# Substitutions in a minibinder against protein-glutamate methylesterase

The target is a bacterial protein-glutamate methylesterase.

Target sequence: MSKIRVLSVDDSALMRQIMTEIINSHSDMEMVATAPDPLVARDLIKKFNPDVLTLDVEMPRMDGLDFLEKLMRLRPMPVVMSPR

Starting binder sequence: MLSEKERLRLKRNLKAIRQGLREYEEYKESLKKQGKLGPDTKGAVIYIGEGDNVIIYYYDSATDKFIKEYKKLQ

Folding the sequences together gives this model.
Amino acid sequence: MSKIRVLSVDDSALMRQIMTEIINSHSDMEMVATAPDPLVARDLIKKFNPDVLTLDVEMPRMDGLDFLEKLMRLRPMPVVMSPR
Amino acid sequence: MLSEKERLRLKRNLKAIRQGLREYEEYKESLKKQGKLGPDTKGAVIYIGEGDNVIIYYYDSATDKFIKEYKKLQ
Repeated sequence: MSKIRVLSVDDSALMRQIMTEIINSHSDMEMVATAPDPLVARDLIKKFNPDVLTLDVEMPRMDGLDFLEKLMRLRPMPVVMSPR
Repeated sequence: MLSEKERLRLKRNLKAIRQGLREYEEYKESLKKQGKLGPDTKGAVIYIGEGDNVIIYYYDSATDKFIKEYKKLQ
């Protein structure tokens, strides 16, 4: 009945647009917001309360993992990372 | 225009979203059976995709620790 509410973080505007189209093409999902960086993402997560976060960083190292640790302590939620 | 590598990565992301939600619900149910899941305490699952392999970090809010597991993307 209800859709899976997705929020995606990617510093590429083209990738955010394409992921939105792909997510919205599935009837059981919707893209509720996208963010260019983790700071914007934090505010949008509070606003939209998504079911899942996708985090697409070129290399998941300290800054990406640091954000995840802080997020999990404040608002635990499922996160999908897809490094290149 | 999207390269083939980018198309494959996006397809992996969709699979990872579905698997991530399944694993997250199973993890929460496990915590509930152990009496560790309350209104203010929630576990979480973090998936890191790397080809067909994923790393799952389970957050245990009671101990403030992450538990790491390696799995295949299904």

All structures and binding outcomes described here are computed predictions rather than measurements.

## R9S/K42L/A44G/Y47F

The predicted consequence of R9S/K42L/A44G/Y47F is preserved binding, and the starting design remains the template, the best design so far. Binder S9 gives up a salt bridge to target D56 but hydrogen-bonds to the backbone of P83 and removes a like charge near R84, effects that may offset each other. Binder F47 keeps the backbone pairing with target V79 and M81.

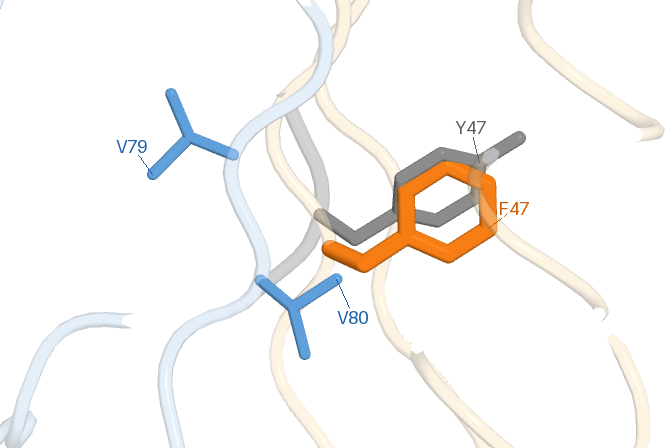
Y47F beside target V79 and V80, with the old side chain gray, the new one orange and target residues blue. Only one of the repeated predictions is pictured each time, with dashes for its possible hydrogen bonds; a bond that most other predictions lack is treated as absent in the text.

## R9E/N13R/R18V/I48T

The binder receives R9E/N13R/R18V/I48T, and the predicted outcome is a decline in binding. The variant cannot be placed reliably, so its contacts are unknown. It removes the arginines that pair with target D56 and D28, a plausible but unisolated cost. The template stands.

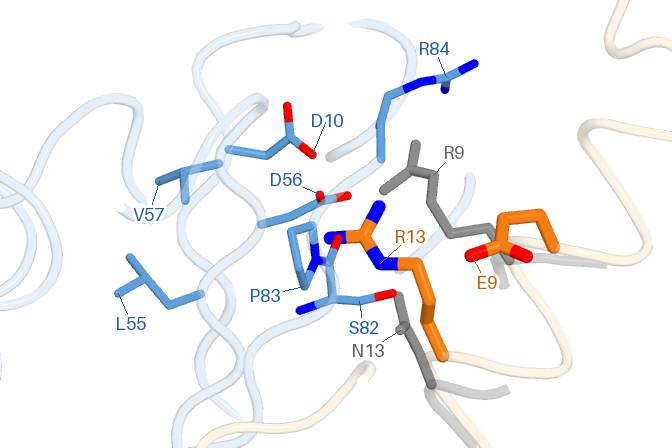
N13R and R9E laid onto the template's pose, near target D56, S82, P83 and R84.

## L21Y

With L21Y, predicted binding goes up, and the variant becomes the template. In the binder's helix, L21 contacts target I4, whereas tyrosine also reaches D51 and V52. Binder I17 gains contacts with target V6 and V52, and binder R18 a hydrogen bond to target H26. The larger ring probably covers this part of the target's sheet more fully.

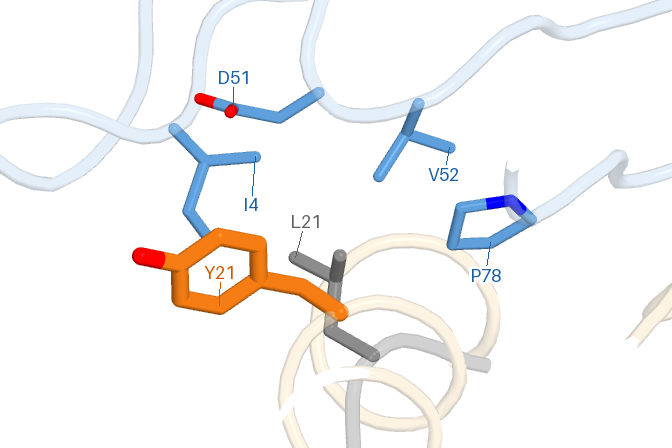
L21Y among target I4, D51, V52 and P78.

## L2V/A16I/Y21I

L2V/A16I/Y21I weakens predicted binding and is set aside. Binder I21 retains target I4 and V52 but loses D51, while binder I16 still meets target V80 and binder V2 adds target L14. Losing the ring may matter, although the substitutions are not separated.

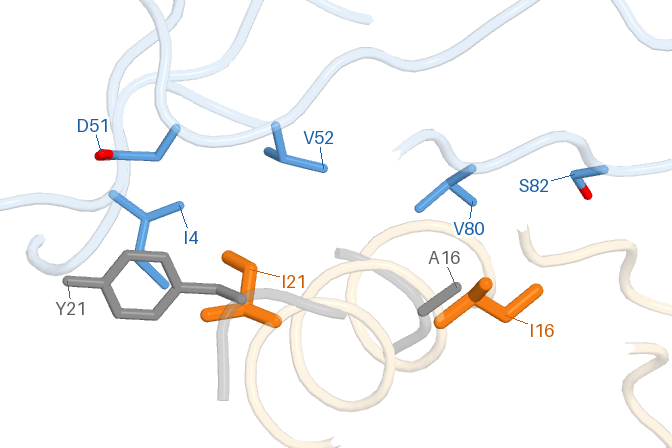
Y21I and A16I with target I4, D51, V52 and V80.

## R12A/N13G/I46Q

When R12A/N13G/I46Q is introduced, modelled binding declines, and the template is retained. Binder G13 loses the hydrogen bond to target S82, and glycine may also loosen the helix. On the binder's first strand, I46 rests against target L68, M72 and V79, whereas polar Q46 only grazes V79 and M81.

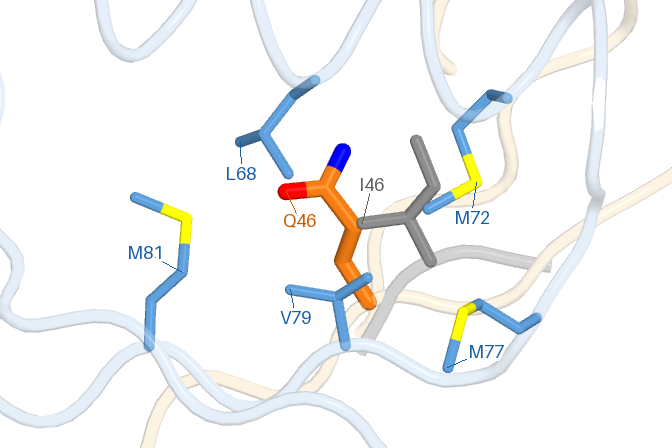
I46Q near target L68, M72, V79 and M81.

## I55E

With I55E, predicted binding stays about level, and the template is unchanged. Neither residue at this position on the binder's second strand makes a lasting target contact, which probably explains the tolerance.

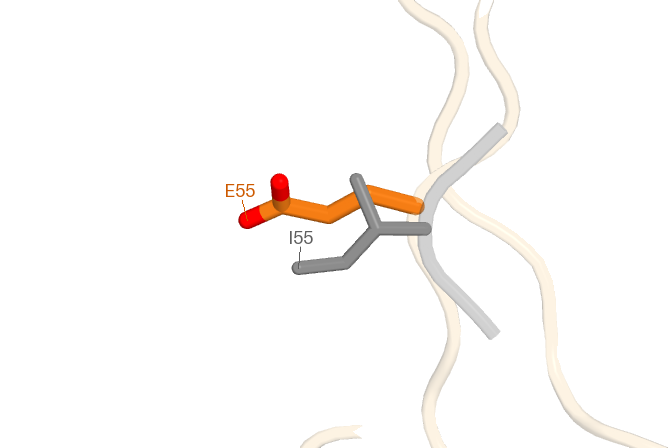
I55E, with no target residue close enough to be drawn.

## K5Q/Y47L/I48M

The expected consequence of K5Q/Y47L/I48M is preserved binding, leaving the template in place. Binder L47 lies against target M81 and P83 in place of the backbone bonds made by tyrosine, while binder M48 now bonds to the backbone of target M81. The strand appears to rearrange at little net cost.

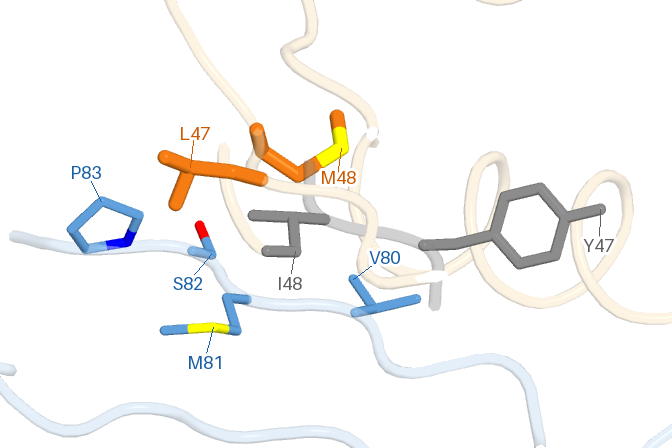
Y47L and I48M near target V80 through P83, with the old binder laid onto the new pose.

## R9K/I17W/G49S/D64W

The binder takes R9K/I17W/G49S/D64W, and predicted binding declines, so none is kept. Binder W17 gains target M29 and V80 but loses T54, and the pose shifts, perhaps to accommodate its bulk. Binder S49 loses the backbone bond to target M81, and binder W64 the salt bridge to target R73.

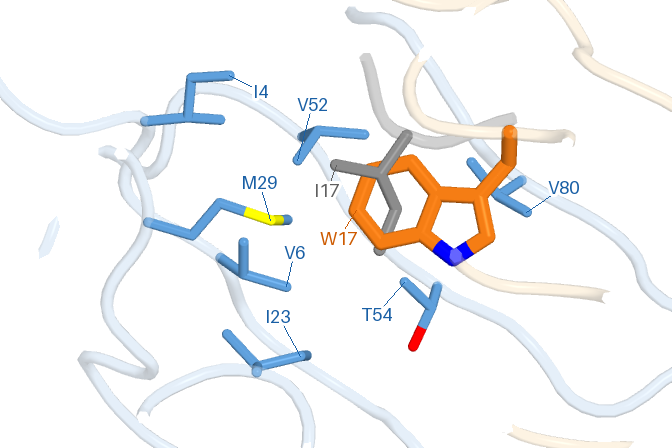
I17W among target V6, M29, V52, T54 and V80.

## L2W/N13Q/I17W/I48M

With L2W/N13Q/I17W/I48M, predicted binding falls sharply, and the template stands. No dependable complex emerges to explain the loss. Tryptophan may again be too large where binder I17 meets target V6, V52 and T54, but it is not tested alone.

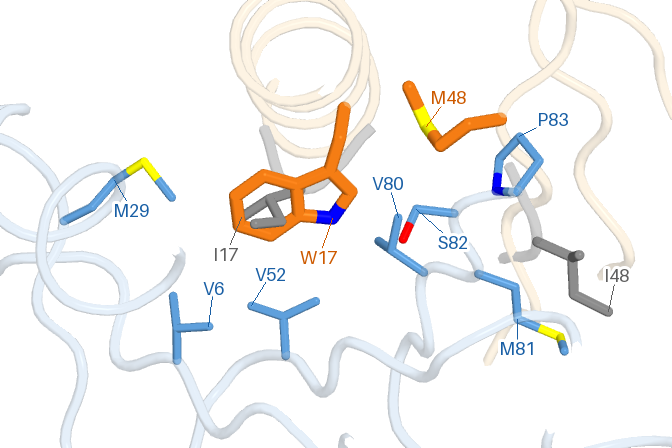
I17W and I48M with target V6, M29, V52 and M81.

## N13M/G43V/A44G/Y47I

N13M/G43V/A44G/Y47I greatly strengthens predicted binding, and all four substitutions enter the template. Where binder N13 hydrogen-bonds to target S82, methionine spreads across T54, D56, V80 and S82, its flexible nonpolar chain plausibly filling space that asparagine leaves open. Binder I47 pairs with the backbone of target V79 and M81, and binder V45 gains a backbone bond to target M77. Isoleucine favors strands, so better pairing may share the credit.

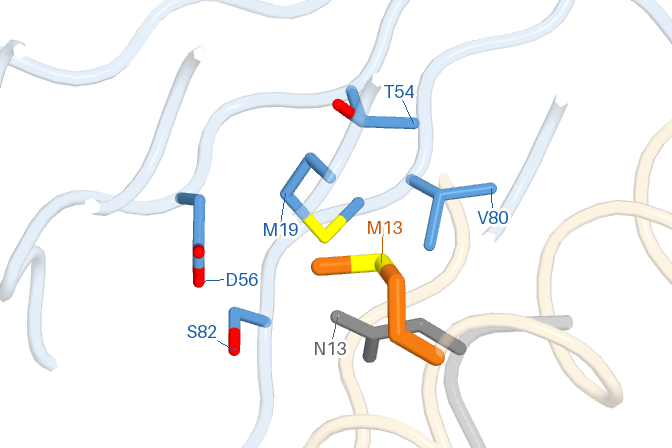
N13M among target M19, T54, D56, V80 and S82.

## G44W

The single substitution G44W brings a decline in predicted binding and is not kept. Glycine only brushes the target, whereas tryptophan contacts target L68, M72, P76, M77 and V79. However, binder V45 loses its backbone bond to target M77, and binder I46 and Y59 lose target M72 and P76, respectively. The ring seems to gain its contacts at its neighbors' expense.

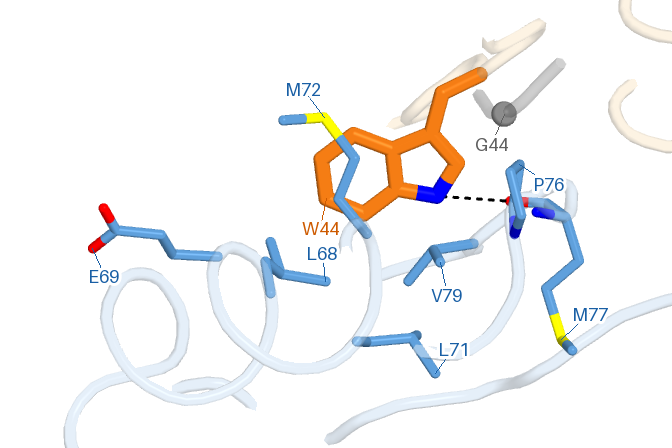
G44W beside target L68, M72, P76, M77 and V79.

## Y24F/I55Q/Y57I

With Y24F/I55Q/Y57I, computed binding holds roughly steady, and the template stays. Binder F24 keeps target P78 and adds M77, suggesting that the hydroxyl is dispensable. Binder I57 gives up tyrosine's contact with target L65.

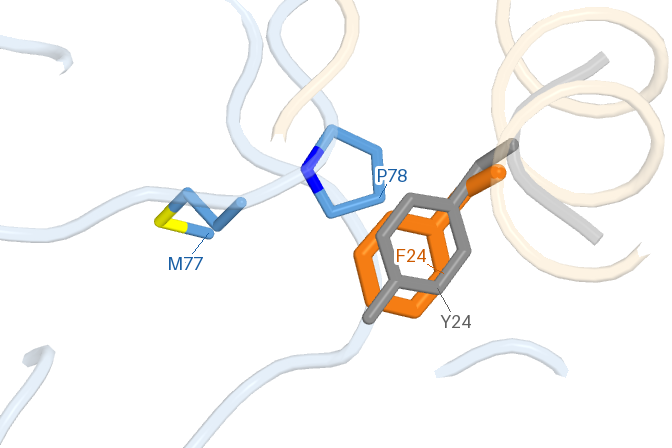
Y24F beside target M77 and P78.

## D64A

The predicted consequence of D64A is preserved binding, with no change of template. Alanine on the binder's third strand loses the salt bridge, hydrogen bond and packing with target R73. These apparently contribute little, perhaps because water competes for the charged groups.

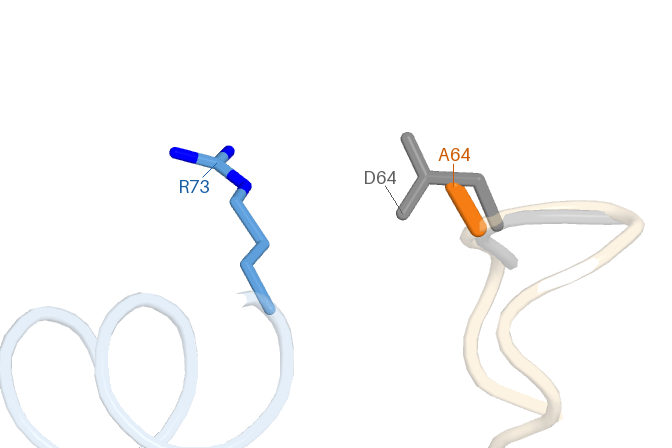
D64A beside target R73.

## L10R/L14K/V45L

L10R/L14K/V45L is introduced, and the modelled outcome is weaker binding, so the template stands. Binder R10 loses target M19 and binder K14 loses target I22, while binder L45 retains its backbone bonds. Charged side chains probably suit this nonpolar face of the target helix less well than leucines.

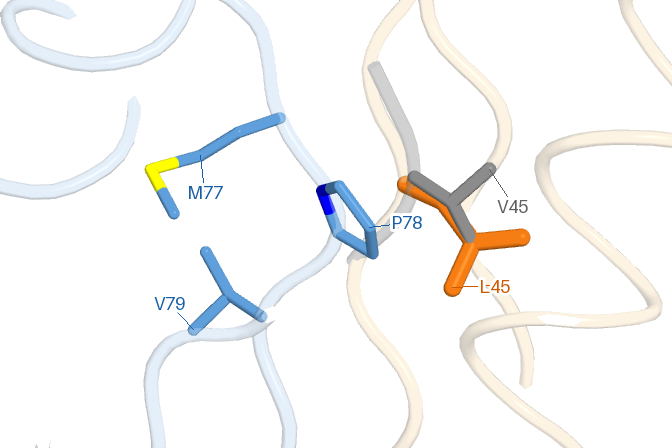
V45L alongside target M77, P78 and V79.

## M13T/I46Q/D64W

With M13T/I46Q/D64W, predicted binding drops steeply, and the variant is discarded. Binder T13 lacks methionine's reach to target T54 and V80, and binder Q46 surrenders the packing against target L68 and M72. Binder W64 loses target R73, but since D64A tolerates that loss, positions 13 and 46 are the likelier causes.

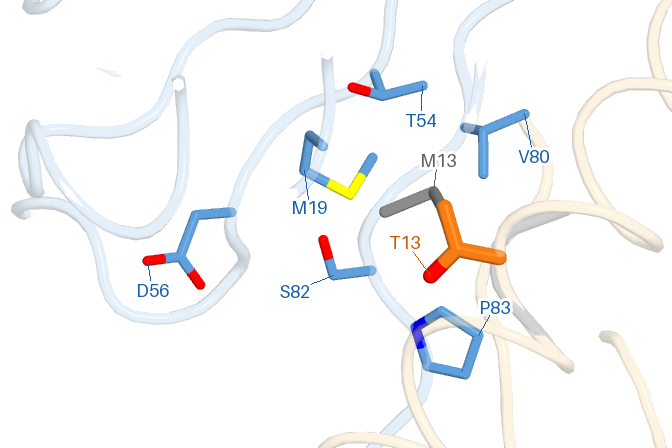
M13T near target M19, T54, V80 and S82.

## M13S/L14V/I46Y

M13S/L14V/I46Y weakens expected binding and is not adopted. Binder S13 offers only a hydrogen bond to target S82, and binder V14 trades target I22 for M29. Binder Y46 keeps target L68 and M72, adding V79 and a hydrogen bond to the L68 backbone, apparently without offsetting the lost helix packing.

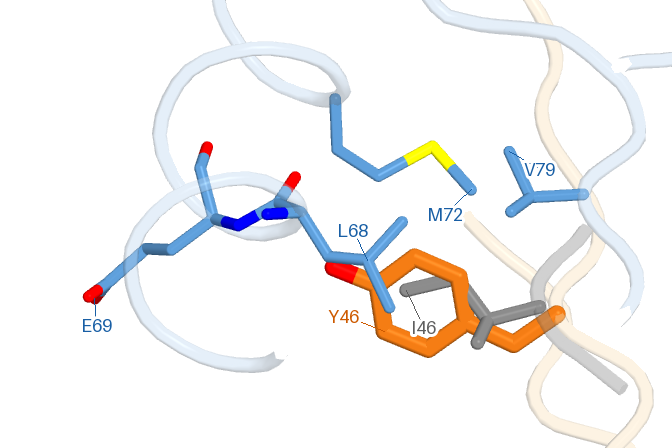
I46Y among target L68, E69, M72 and V79.

## L14K/G44P/E50N

The binder receives L14K/G44P/E50N, and the outcome is a large decline in predicted binding, so the template is kept. Binder K14 still contacts target I22 and H26. Binder P44 meets target M72 and P76, both of which binder Y59 loses. Proline may strain the strand, but the contacts alone do not explain so large a loss.

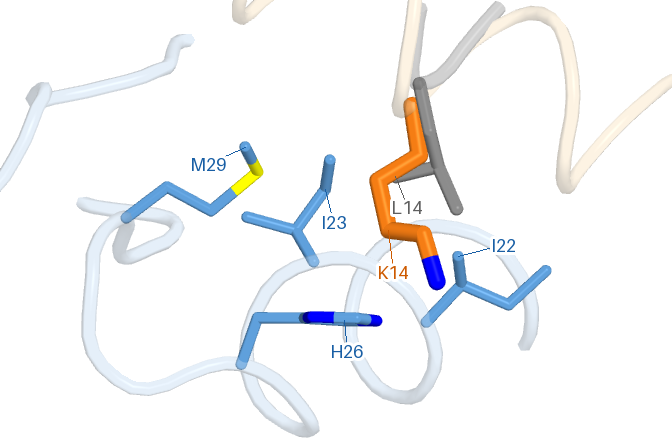
L14K beside target I22, I23, H26 and M29.

## L2K/G20Y/E50D/F66W

With L2K/G20Y/E50D/F66W, predicted binding goes down markedly, and the template remains. The variant's placement is uncertain. Crowding is conceivable, since in the template binder G20 lies near target P78 and binder F66 already rests on target E69 and M72.

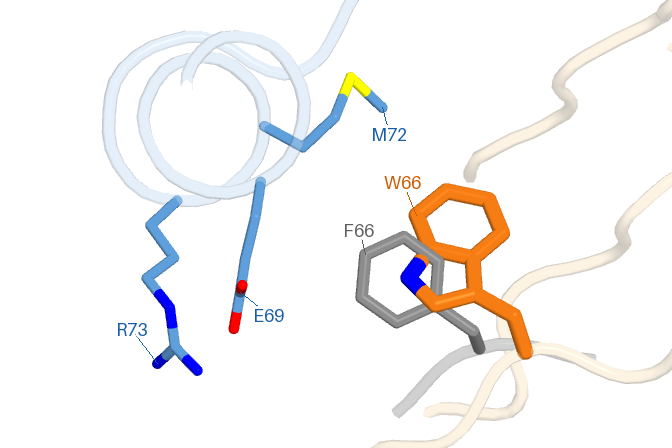
F66W with target E69, M72 and R73.

## Y21L/G49I/I55E

The predicted consequence of Y21L/G49I/I55E is strengthened binding, and the variant becomes the template. Binder I49 keeps the backbone bond to target M81 and adds side-chain contact with V80. Binder E55, neutral alone on an earlier template, now forms a salt bridge with target R61. Binder L21 loses target D51 and V52. Because L21Y alone is favorable, the gain plausibly comes from the other substitutions, although neither is isolated here.

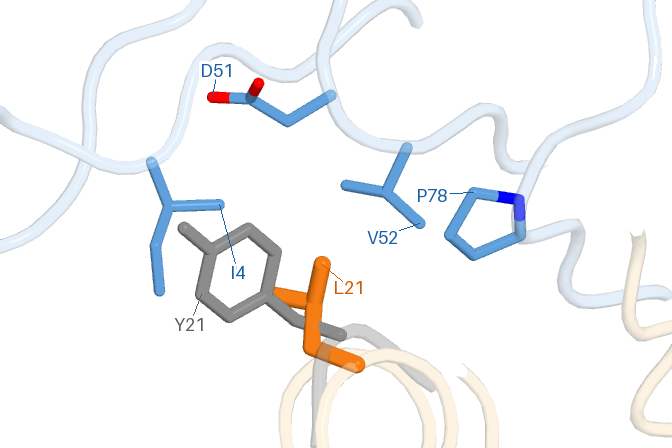
Y21L among target I4, D51, V52 and P78.

## What the target wants from a binder

This last variant is the best overall, with far stronger predicted binding than the start, from which it differs by N13M/G43V/A44G/Y47I/G49I/I55E.

Final binder sequence: MLSEKERLRLKRMLKAIRQGLREYEEYKESLKKQGKLGPDTKVGVIIIIEGDNVEIYYYDSATDKFIKEYKKLQ

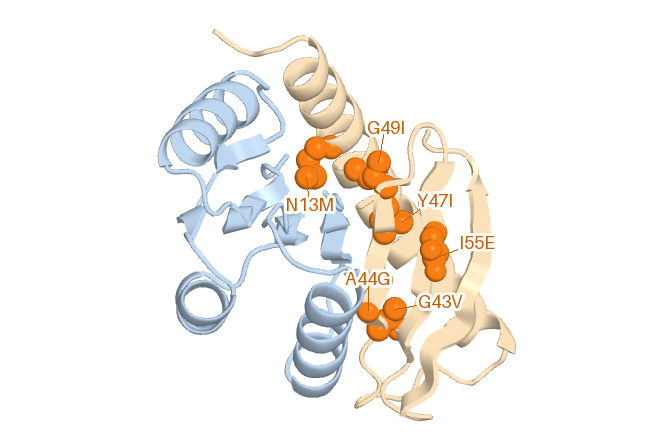
The final complex, with the target pale blue, the binder pale orange and side chains that differ from the start as orange spheres.

The predictions favor a binder strand whose positions 45, 47 and 49 pair with the backbone of target M77, V79 and M81. Valine and isoleucine suit this stretch, with binder I46 against target L68 and M72, and binder I47 and I49 against target V80. Binder position 44 does best when small.

On the binder helix, the predictions favor methionine at 13, reaching target M19, T54 and V80, leucines at 10 and 14 against target I22, and isoleucine at 17. Tyrosine outperforms leucine at binder position 21 in the isolated comparison, although the best design carries leucine. Binder R9, R18 and E55 complement target D56, D28 and R61, but their individual worth is unresolved, and the salt bridge from binder D64 appears dispensable.

The predictions disfavor tryptophan at binder position 44. On the less direct evidence of combined substitutions, they also disfavor proline at 44, small or polar residues at 13, glutamine at 46, positive charges at 10 and 14, and tryptophan at 17.